The target was the KfrA N-terminal DNA-binding domain-containing protein from Ferrimonas balearica.

Target sequence: MDDTLRRALTLLTESGKTATLAQLKARVGAQRYPMPVLIQALQQWKVAPQPLHEEVAPEPQARVAGAPSNAELQQQIDDLRQQVAELRDQLAALKPR

Starting antibody Fv: VH: EVQLVQSGAEVKKPGESLKISCKGSGYTFTNYLIGWVRQMPGKGLEWMGMIDIRESITYYSEKFKVQVTISADKSISTAYLQWSSLKASDTAMYYCARDGDGNWAFGGYWGQGTLVTVSS VL: DIVMTQTPLSLSVTPGQPASISCRSSQSLRFSEDDTLLHWYLQKPGQSPQLLIYEVSNRASGVPDRFSGSGSGTDFTLKISRVEAEDVGVYYCMQSLQFPYTFGQGTKVEIK

Predicted complex (target, then binder):
Amino acid sequence: MDDTLRRALTLLTESGKTATLAQLKARVGAQRYPMPVLIQALQQWKVAPQPLHEEVAPEPQARVAGAPSNAELQQQIDDLRQQVAELRDQLAALKPR
Amino acid sequence: EVQLVQSGAEVKKPGESLKISCKGSGYTFTNYLIGWVRQMPGKGLEWMGMIDIRESITYYSEKFKVQVTISADKSISTAYLQWSSLKASDTAMYYCARDGDGNWAFGGYWGQGTLVTVSS
Amino acid sequence: DIVMTQTPLSLSVTPGQPASISCRSSQSLRFSEDDTLLHWYLQKPGQSPQLLIYEVSNRASGVPDRFSGSGSGTDFTLKISRVEAEDVGVYYCMQSLQFPYTFGQGTKVEIK
Repeated sequence: MDDTLRRALTLLTESGKTATLAQLKARVGAQRYPMPVLIQALQQWKVAPQPLHEEVAPEPQARVAGAPSNAELQQQIDDLRQQVAELRDQLAALKPR
Repeated sequence: EVQLVQSGAEVKKPGESLKISCKGSGYTFTNYLIGWVRQMPGKGLEWMGMIDIRESITYYSEKFKVQVTISADKSISTAYLQWSSLKASDTAMYYCARDGDGNWAFGGYWGQGTLVTVSS
Repeated sequence: DIVMTQTPLSLSVTPGQPASISCRSSQSLRFSEDDTLLHWYLQKPGQSPQLLIYEVSNRASGVPDRFSGSGSGTDFTLKISRVEAEDVGVYYCMQSLQFPYTFGQGTKVEIK
């Protein structure tokens, strides 16, 4: 699997999440992988996880107007978590089809 | 507007090399995949393989893996299909098409096709 | 490889009449409860293929509502409620569940 998929799976696993197709797709969003590629990456990860971490960028020393603080980033994370929960509920309501 | 524009028709002899191109415009080329489809005269569609442009990873149908090379040049938003030694049986229409549109379907956008004729 | 089998291979239709095309896969195209990776394409004479229906039943942008798709598992159907002259061409089903992607043989639709 490529390094982008390895990094995404590493972050998901280390954040305590179960690596599912939906979560992997959400993490790599801008890179629109075909279904077979995502399935293969999940299968390889289950058999032999090979973590790959991004190099930690230095914390910004000066903040530009409009750059988010740590508190703002946490709020964005919380908002995204809420959106994921809402989408899960909407998908569950549609599944009987 | 998303467009895939392919190189022009080719007339070749067996044993010659060939590289045909597919240039993408109107979108961020590196965010998608480009696949190649063969259509032999009077026949159906055959998926040959594709390239993840950003990662430079290729996926081949086993039928075509030894016969062709799929590549890309990110700097000019162009994907390629090439043969080192053409056969008469390579006579076909070749299409490029985009994958990775998020609807799980290959070919939301297609090139106009490149006719390759290989004859003695 | 997943084999895709279309029937009929040729169809001659009076304008304004319905048409129905069947596609069968050699294994289920359902990956999950919500994902069935079967798609339909139309190739009009002298043109490139175009995506018509994705994931069984979803019309691609600009596709008229006289086109509809249905089915599940291994059996799928494309219906045209009233065939028009512009609908002539070859229709293909295709699966994107696993590599290699595979197409059906095509169904040629003609006006009689």

Every structure and outcome you will meet here was predicted by computation, and none was measured in an assay.

## Trial 1: H:Y59L

The H:Y59L variant was predicted to bind less tightly than the starting design. (H: and L: mark the heavy and light chains, each numbered sequentially, and target residues have no prefix.) This CDR-H2 tyrosine had rested against V37, on a target helix. With leucine, the antibody could not be placed reliably, so we can only infer that the smaller side chain was a poor substitute for the ring.

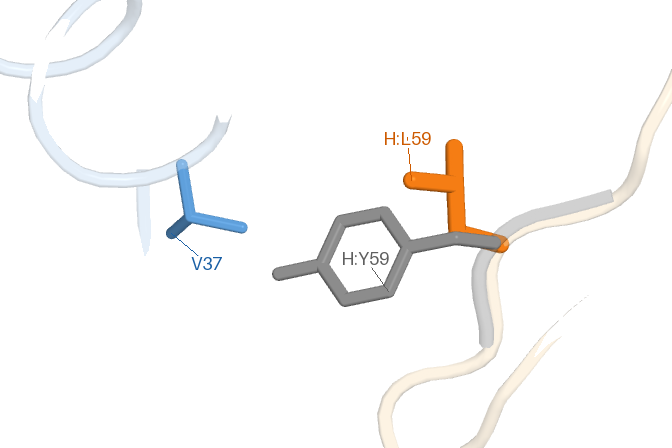
H:Y59L near V37, overlaid on the earlier pose, with the old side chain in gray, the new one in orange and the target in blue. In every panel, a dashed line is a polar contact in that particular model; only those that persist from model to model count as bonds in the text.

## Trial 2: H:W104R and L:Q98L

Checked in silico, H:W104R with L:Q98L looked like a downgrade. The CDR-H3 tryptophan had lain against K25, P34, M35 and L38, while the CDR-L3 glutamine only grazed P36. No dependable pose emerged. Arginine may have been repelled by the positive K25, but the mutations came together, so we cannot blame either alone.

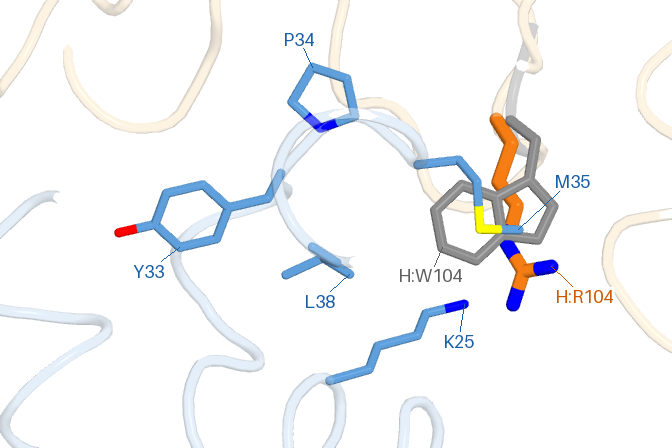
H:W104R overlaid on the earlier pose, with K25, Y33, P34, M35 and L38.

## Trial 3: H:G100E

What H:G100E did to predicted binding was weaken it sharply. This CDR-H3 glycine had just brushed R32, and you might expect a glutamate to pair with that arginine. Yet the complex had no convincing pose. Perhaps there was no room for a side chain, or the loop needed glycine's backbone freedom.

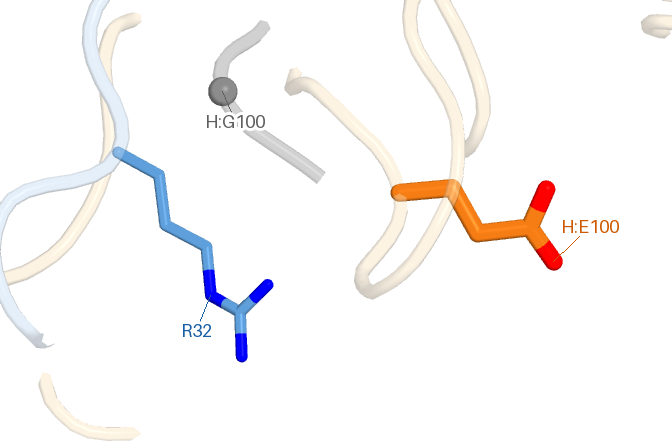
H:G100E beside R32, superimposed on the earlier pose.

## Trial 4: L:D35I

Following L:D35I, computed affinity fell far below that of the starting design. The CDR-L1 aspartate had sat against M35, seemingly a good neighbour for isoleucine, but the variant's placement was uncertain. That contact does not explain the loss. Possibly the aspartate supported the loop's shape or suited a partly solvated position.

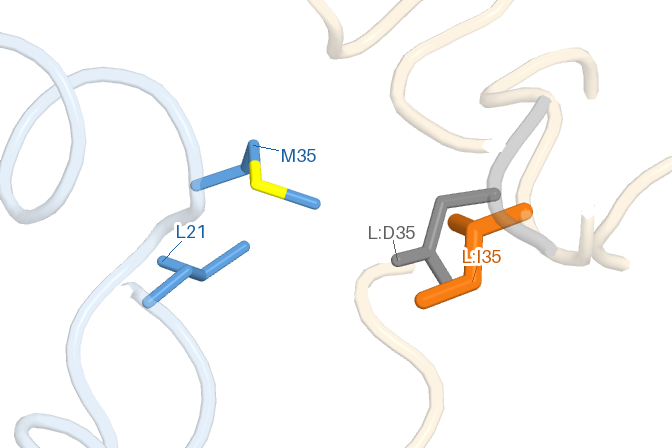
L:D35I on the earlier pose, with L21 and M35.

## Trial 5: L:Y101V

As a result of L:Y101V, predicted affinity decreased. This CDR-L3 tyrosine had met P36, and aromatic rings often pack well against proline. Valine gave no trustworthy pose. Its shorter reach could have mattered, as could the loss of the hydroxyl.

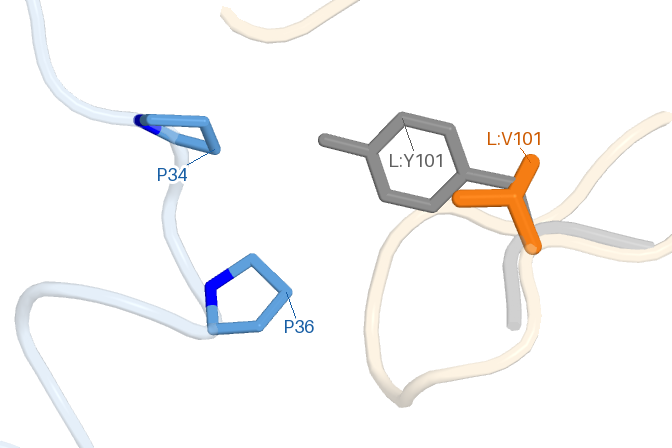
L:Y101V near P34 and P36, laid over the earlier pose.

## Trial 6: L:D34F and L:D35M

The variant carrying L:D34F and L:D35M was predicted to bind far less tightly. In CDR-L1, L:D34 had made no consistent target contact, while L:D35 had touched M35. With both acids turned hydrophobic, no binding arrangement stood out. The result fitted a preference for aspartate at L:35, without isolating it.

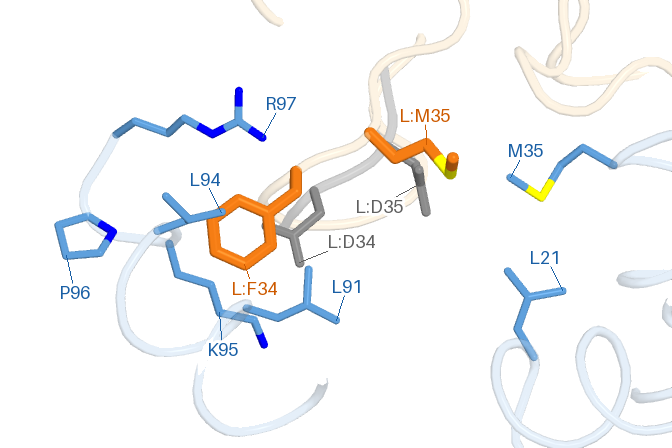
L:D34F and L:D35M on the earlier pose, with target residues including L21, M35, L91 and L94.

## Trial 7: L:Y101F

In silico, L:Y101F looked like a major downgrade. Phenylalanine kept the ring that had met P36 and gave up only the hydroxyl, yet the pose became unreliable. Valine had lacked that group too, so we might infer that it mattered, although the target contacts did not show why.

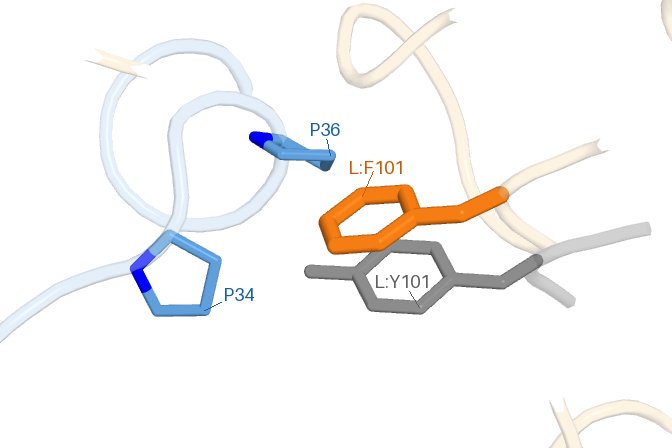
L:Y101F with P34 and P36.

## Trial 8: H:W104G

What H:W104G did to modelled binding was strengthen it, and this became the best design so far. Tryptophan's packing against K25, P34, M35 and L38 shrank to a light touch on M35, and the antibody shifted on the target.

Now H:Y32 met R32, H:Y59 reached P34, and the backbone of H:G102 hydrogen-bonded to K25. H:E55 also moved away from the similarly negative D2. Removing the bulky ring plausibly allowed a better fit elsewhere, which is why we have to look beyond the mutated residue.

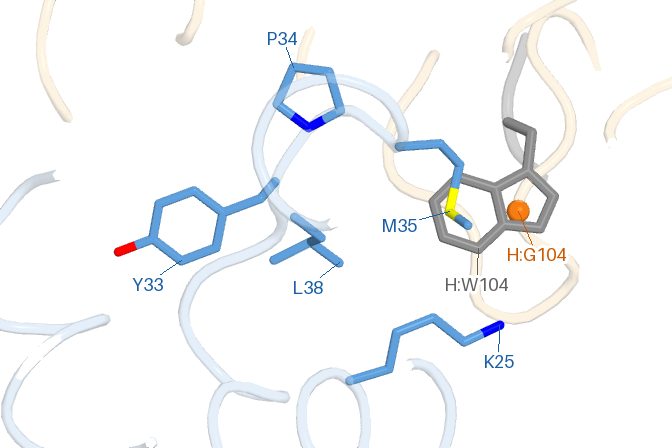
H:W104G with K25, Y33, P34, M35 and L38.

## Trial 9: H:L33P

After H:L33P, predicted affinity rose above that of the best design so far, and the mutation was carried forward. The CDR-H1 leucine had contacted P34, and proline contacted R32 as well. Nearby, H:N31 gained packing against A30 and a backbone-to-backbone hydrogen bond with R32. H:R54 reached Q31, although H:Y59 let go of P34.

Proline is compact and restricts the backbone, so in this setting it may have helped CDR-H1 lie along the target's loop.

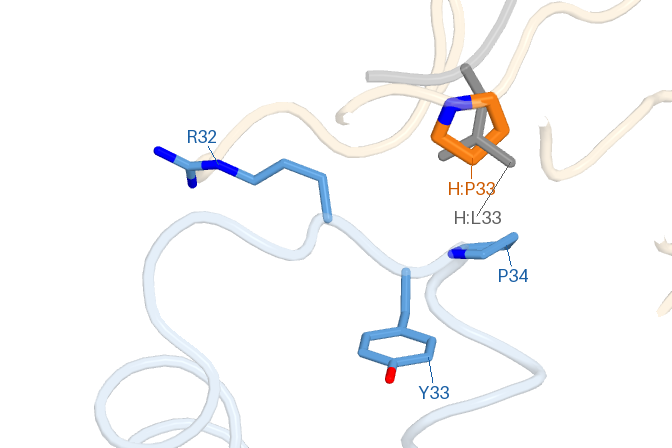
H:L33P with R32, Y33 and P34.

## Trial 10: H:D52R and H:G104W

As a result of H:D52R and H:G104W, computed affinity increased, and both were kept. In CDR-H2, the aspartate had only skimmed Y33. Arginine formed a salt bridge with D2 and lay against Y33, P34 and V37, using both its charge and its length. The restored tryptophan went from glycine's faint contact with M35 to a seat among K25, V28, R32, Y33, M35 and L38. H:E55 also gained a hydrogen bond to Q31.

Why would tryptophan fit now, when removing it had helped before? Its surroundings had changed, with proline at H:33 and arginine at H:52, and it probably sat differently. Still, we cannot divide the credit between the two mutations.

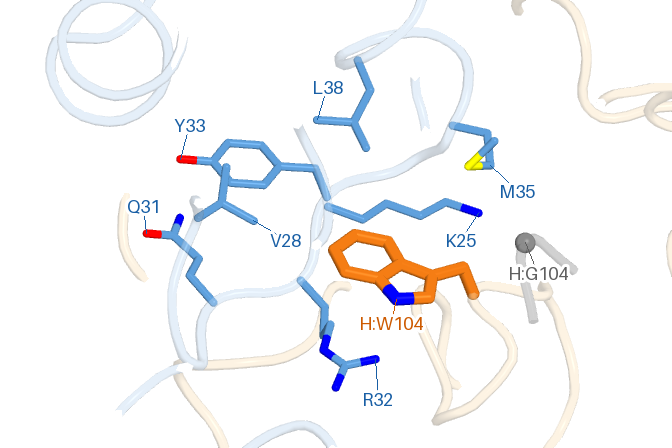
H:G104W with K25, V28, Q31, R32, Y33, M35 and L38, the previous binder overlaid on the new pose.

## Trial 11: H:D99E

The H:D99E variant was predicted to bind about as tightly as the best design so far, and was not kept. The CDR-H3 aspartate had grazed P34, whereas the longer glutamate made a salt bridge with R32. L:E55 also paired with K25, while H:R52 lost V37. Salt bridges carry a cost in shedding water, which may explain why they brought no net gain.

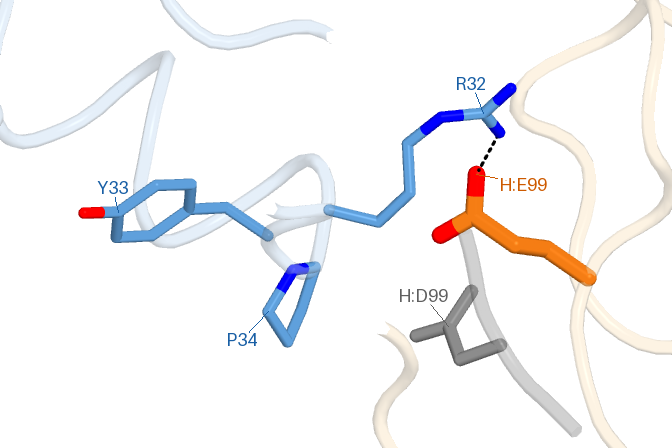
H:D99E with R32, Y33 and P34.

## Trial 12: H:N31D and H:P33L

Checked computationally, H:N31D with H:P33L looked like a wash, and neither was adopted. Aspartate kept the backbone hydrogen bond to R32 but lost asparagine's packing against A30 and Q31. Leucine held R32 and P34 and added Y33.

Elsewhere, H:D99 and the H:N103 backbone engaged R32, H:Y59 regained P34, and H:E55 moved clear of D2, while H:R52 lost P34 and V37. These exchanges may have cancelled out. Proline was evidently not indispensable in this combination.

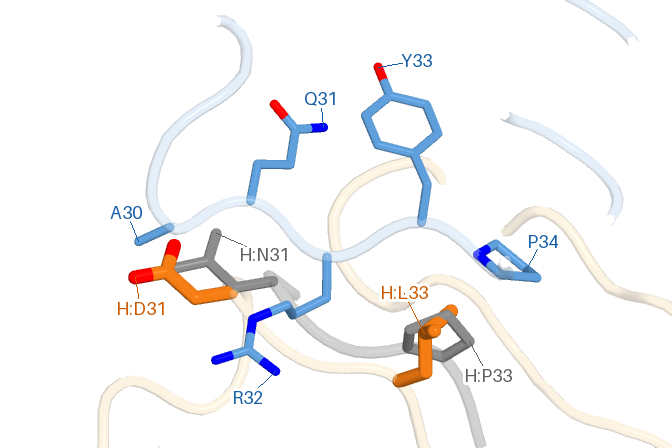
H:N31D and H:P33L beside the target stretch from A30 to P34.

## Trial 13: L:L97I

What L:L97I did to predicted binding was leave it much as it was, so leucine stayed. Either side chain at this CDR-L3 position only brushed P36 and I39. L:L37 lost its contact with I39, apparently at little cost.

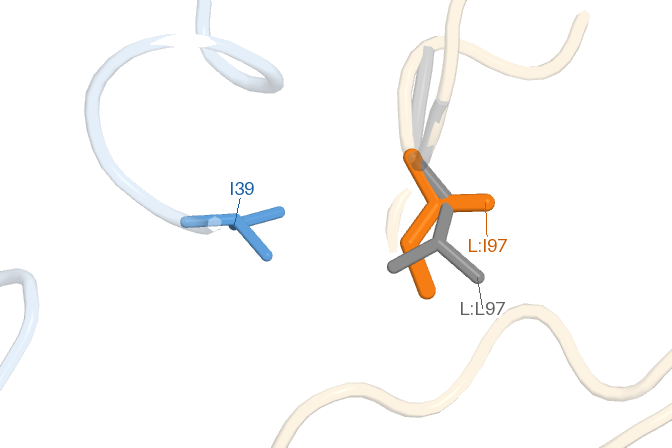
L:L97I near I39.

## Trial 14: H:G102P

Following H:G102P, modelled affinity was roughly maintained, and glycine was retained. This CDR-H3 residue had lightly touched R32, and proline made no lasting contact. H:W104 traded V28 for G29, H:N31 gained a hydrogen bond to the A30 backbone, and H:R52 lost V37. The loop seemed to tolerate a stiffer backbone here.

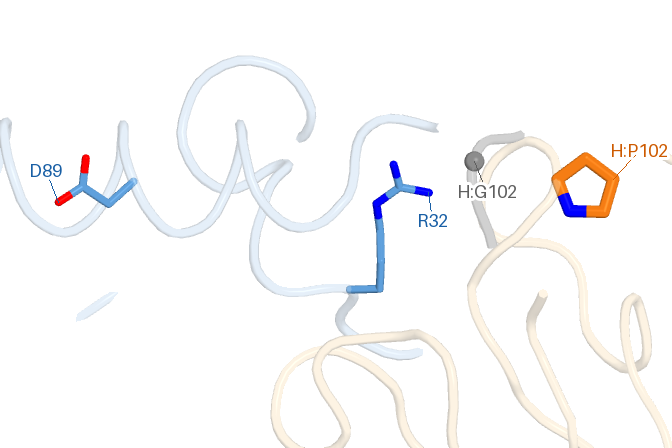
H:G102P with R32 and D89.

## Trial 15: H:P33Y

As a result of H:P33Y, predicted affinity dropped steeply. Proline had contacted R32 and P34, whereas tyrosine contacted P34 and V37 in a shifted pose. H:N31 lost A30 and its backbone hydrogen bond with R32, and H:Y32 lost R32 too. New contacts from H:E55 to D2 and from H:I57 to M1 and D2 did not compensate. A likely reading is that this site could accommodate proline or leucine, but a large ring pushed CDR-H1 off the target's loop.

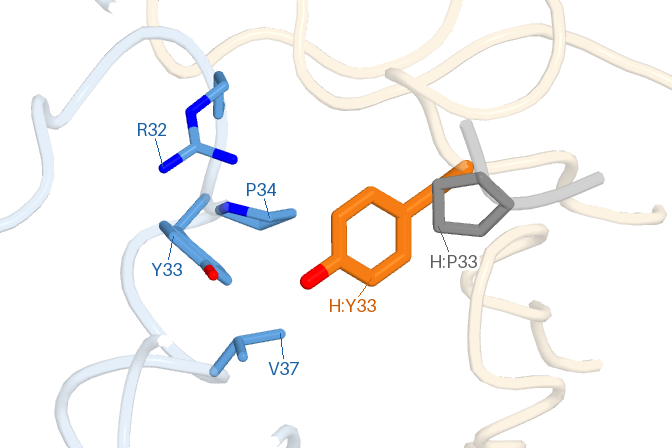
H:P33Y with R32, Y33, P34 and V37.

## Trial 16: H:G102P and L:Q98E

The variant with H:G102P and L:Q98E was expected to bind about as tightly as the best design so far, and was set aside. Proline again gave up the slight contact with R32, while glutamate grazed P36 just as glutamine had. H:R52 lost V37, and H:W104 lost V28 and L38, suggesting some slack in how those side chains packed.

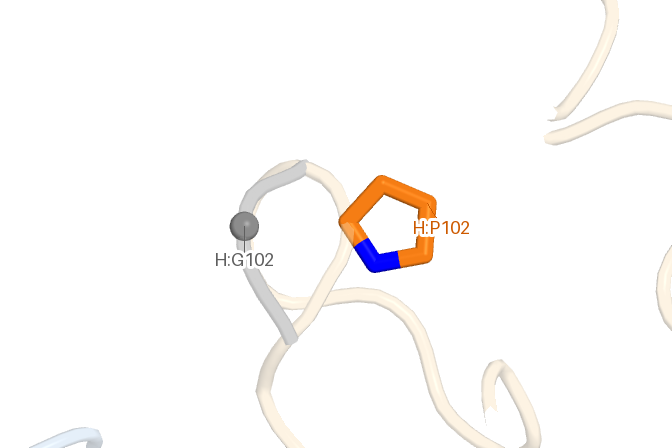
H:G102P, with the previous binder overlaid on the new pose and no target residue near enough to draw.

## Trial 17: L:S61W

In silico, L:S61W looked like a draw, and serine stayed. That CDR-L2 serine had no regular partner on the target, while tryptophan reached A93, L94 and K95 near the C-terminus. Chain ends are often mobile, so touching this one may have been worth little.

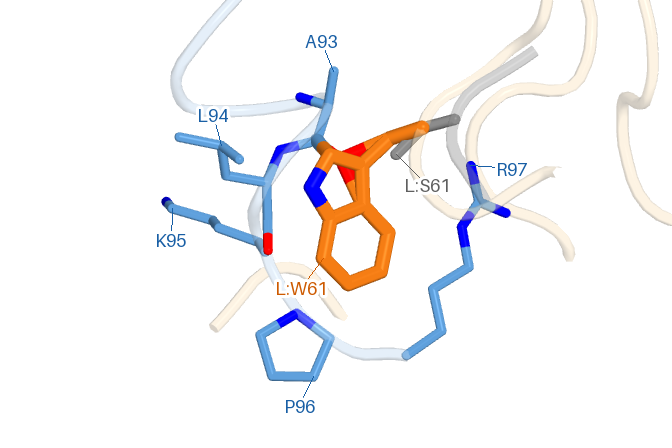
L:S61W beside the target stretch from A93 to R97.

## Trial 18: H:P33Y and L:D35V

What H:P33Y and L:D35V did to predicted binding was weaken it greatly. The proline had rested against R32 and P34, and the aspartate by now against L21. The variant gave no reliable pose from which to read new contacts. Tyrosine had already been damaging alone, so we cannot tell what valine contributed.

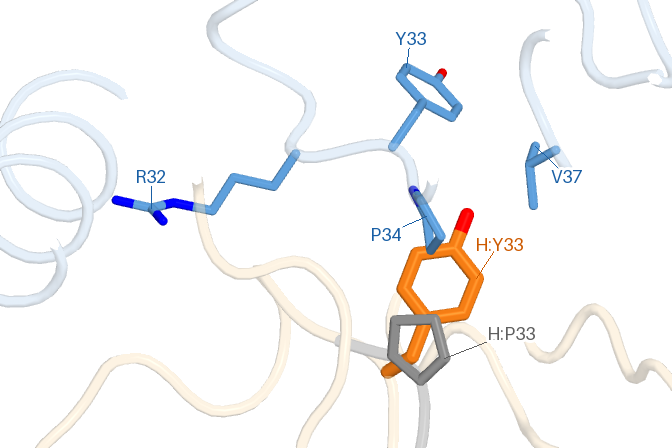
H:P33Y in the double mutant, with R32, Y33, P34 and V37.

## The overall best design

The best design came from trial 10, and it was predicted to bind far better than the start, with a confidently modelled interface. Because H:W104 had been removed and then restored, it differed from the start only by H:L33P and H:D52R.

Final sequence: VH: EVQLVQSGAEVKKPGESLKISCKGSGYTFTNYPIGWVRQMPGKGLEWMGMIRIRESITYYSEKFKVQVTISADKSISTAYLQWSSLKASDTAMYYCARDGDGNWAFGGYWGQGTLVTVSS VL: DIVMTQTPLSLSVTPGQPASISCRSSQSLRFSEDDTLLHWYLQKPGQSPQLLIYEVSNRASGVPDRFSGSGSGTDFTLKISRVEAEDVGVYYCMQSLQFPYTFGQGTKVEIK

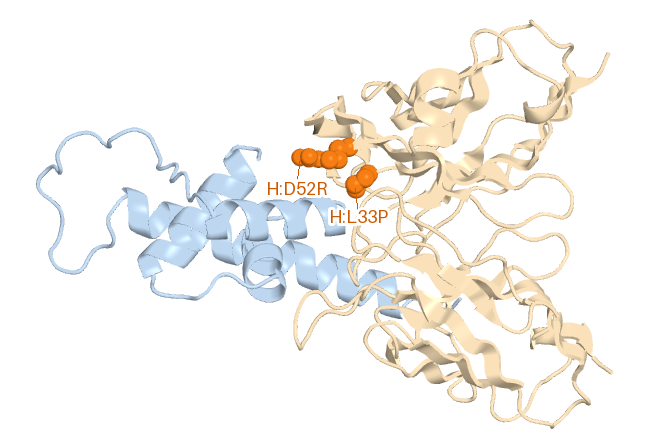
The whole final complex, with the target in pale blue, the binder in pale orange and the side chains changed from the start as orange spheres.

So what did this target want from a binder? The predictions favored a close fit to its loop from A30 to P34 and to the helix that followed. In CDR-H1, that meant a modest nonpolar residue at H:33, with proline the best supported, alongside H:Y32 against R32 and a backbone hydrogen bond from H:31 to that same arginine. They also favored, in combination, a long positive side chain at H:52 to reach D2 and a broad aromatic at H:104 between K25, Y33 and M35.

Along the helix, the favored contacts were mostly aromatic: H:Y59 on V37, L:F99 across P34, P36 and V37, L:Y101 on P36, and L:F31 against I39, L42 and Q43 as well as nearby L21.

The predictions argued against a large ring at H:33, glutamate in place of H:G100, leucine in place of H:Y59, a hydrophobic replacement for L:D35, and losing the hydroxyl of L:Y101. Extra salt bridges and outlying contacts did not by themselves improve computed binding. What the predictions favored was keeping the heavy chain seated against R32 and P34, with those aromatic side chains covering the helix.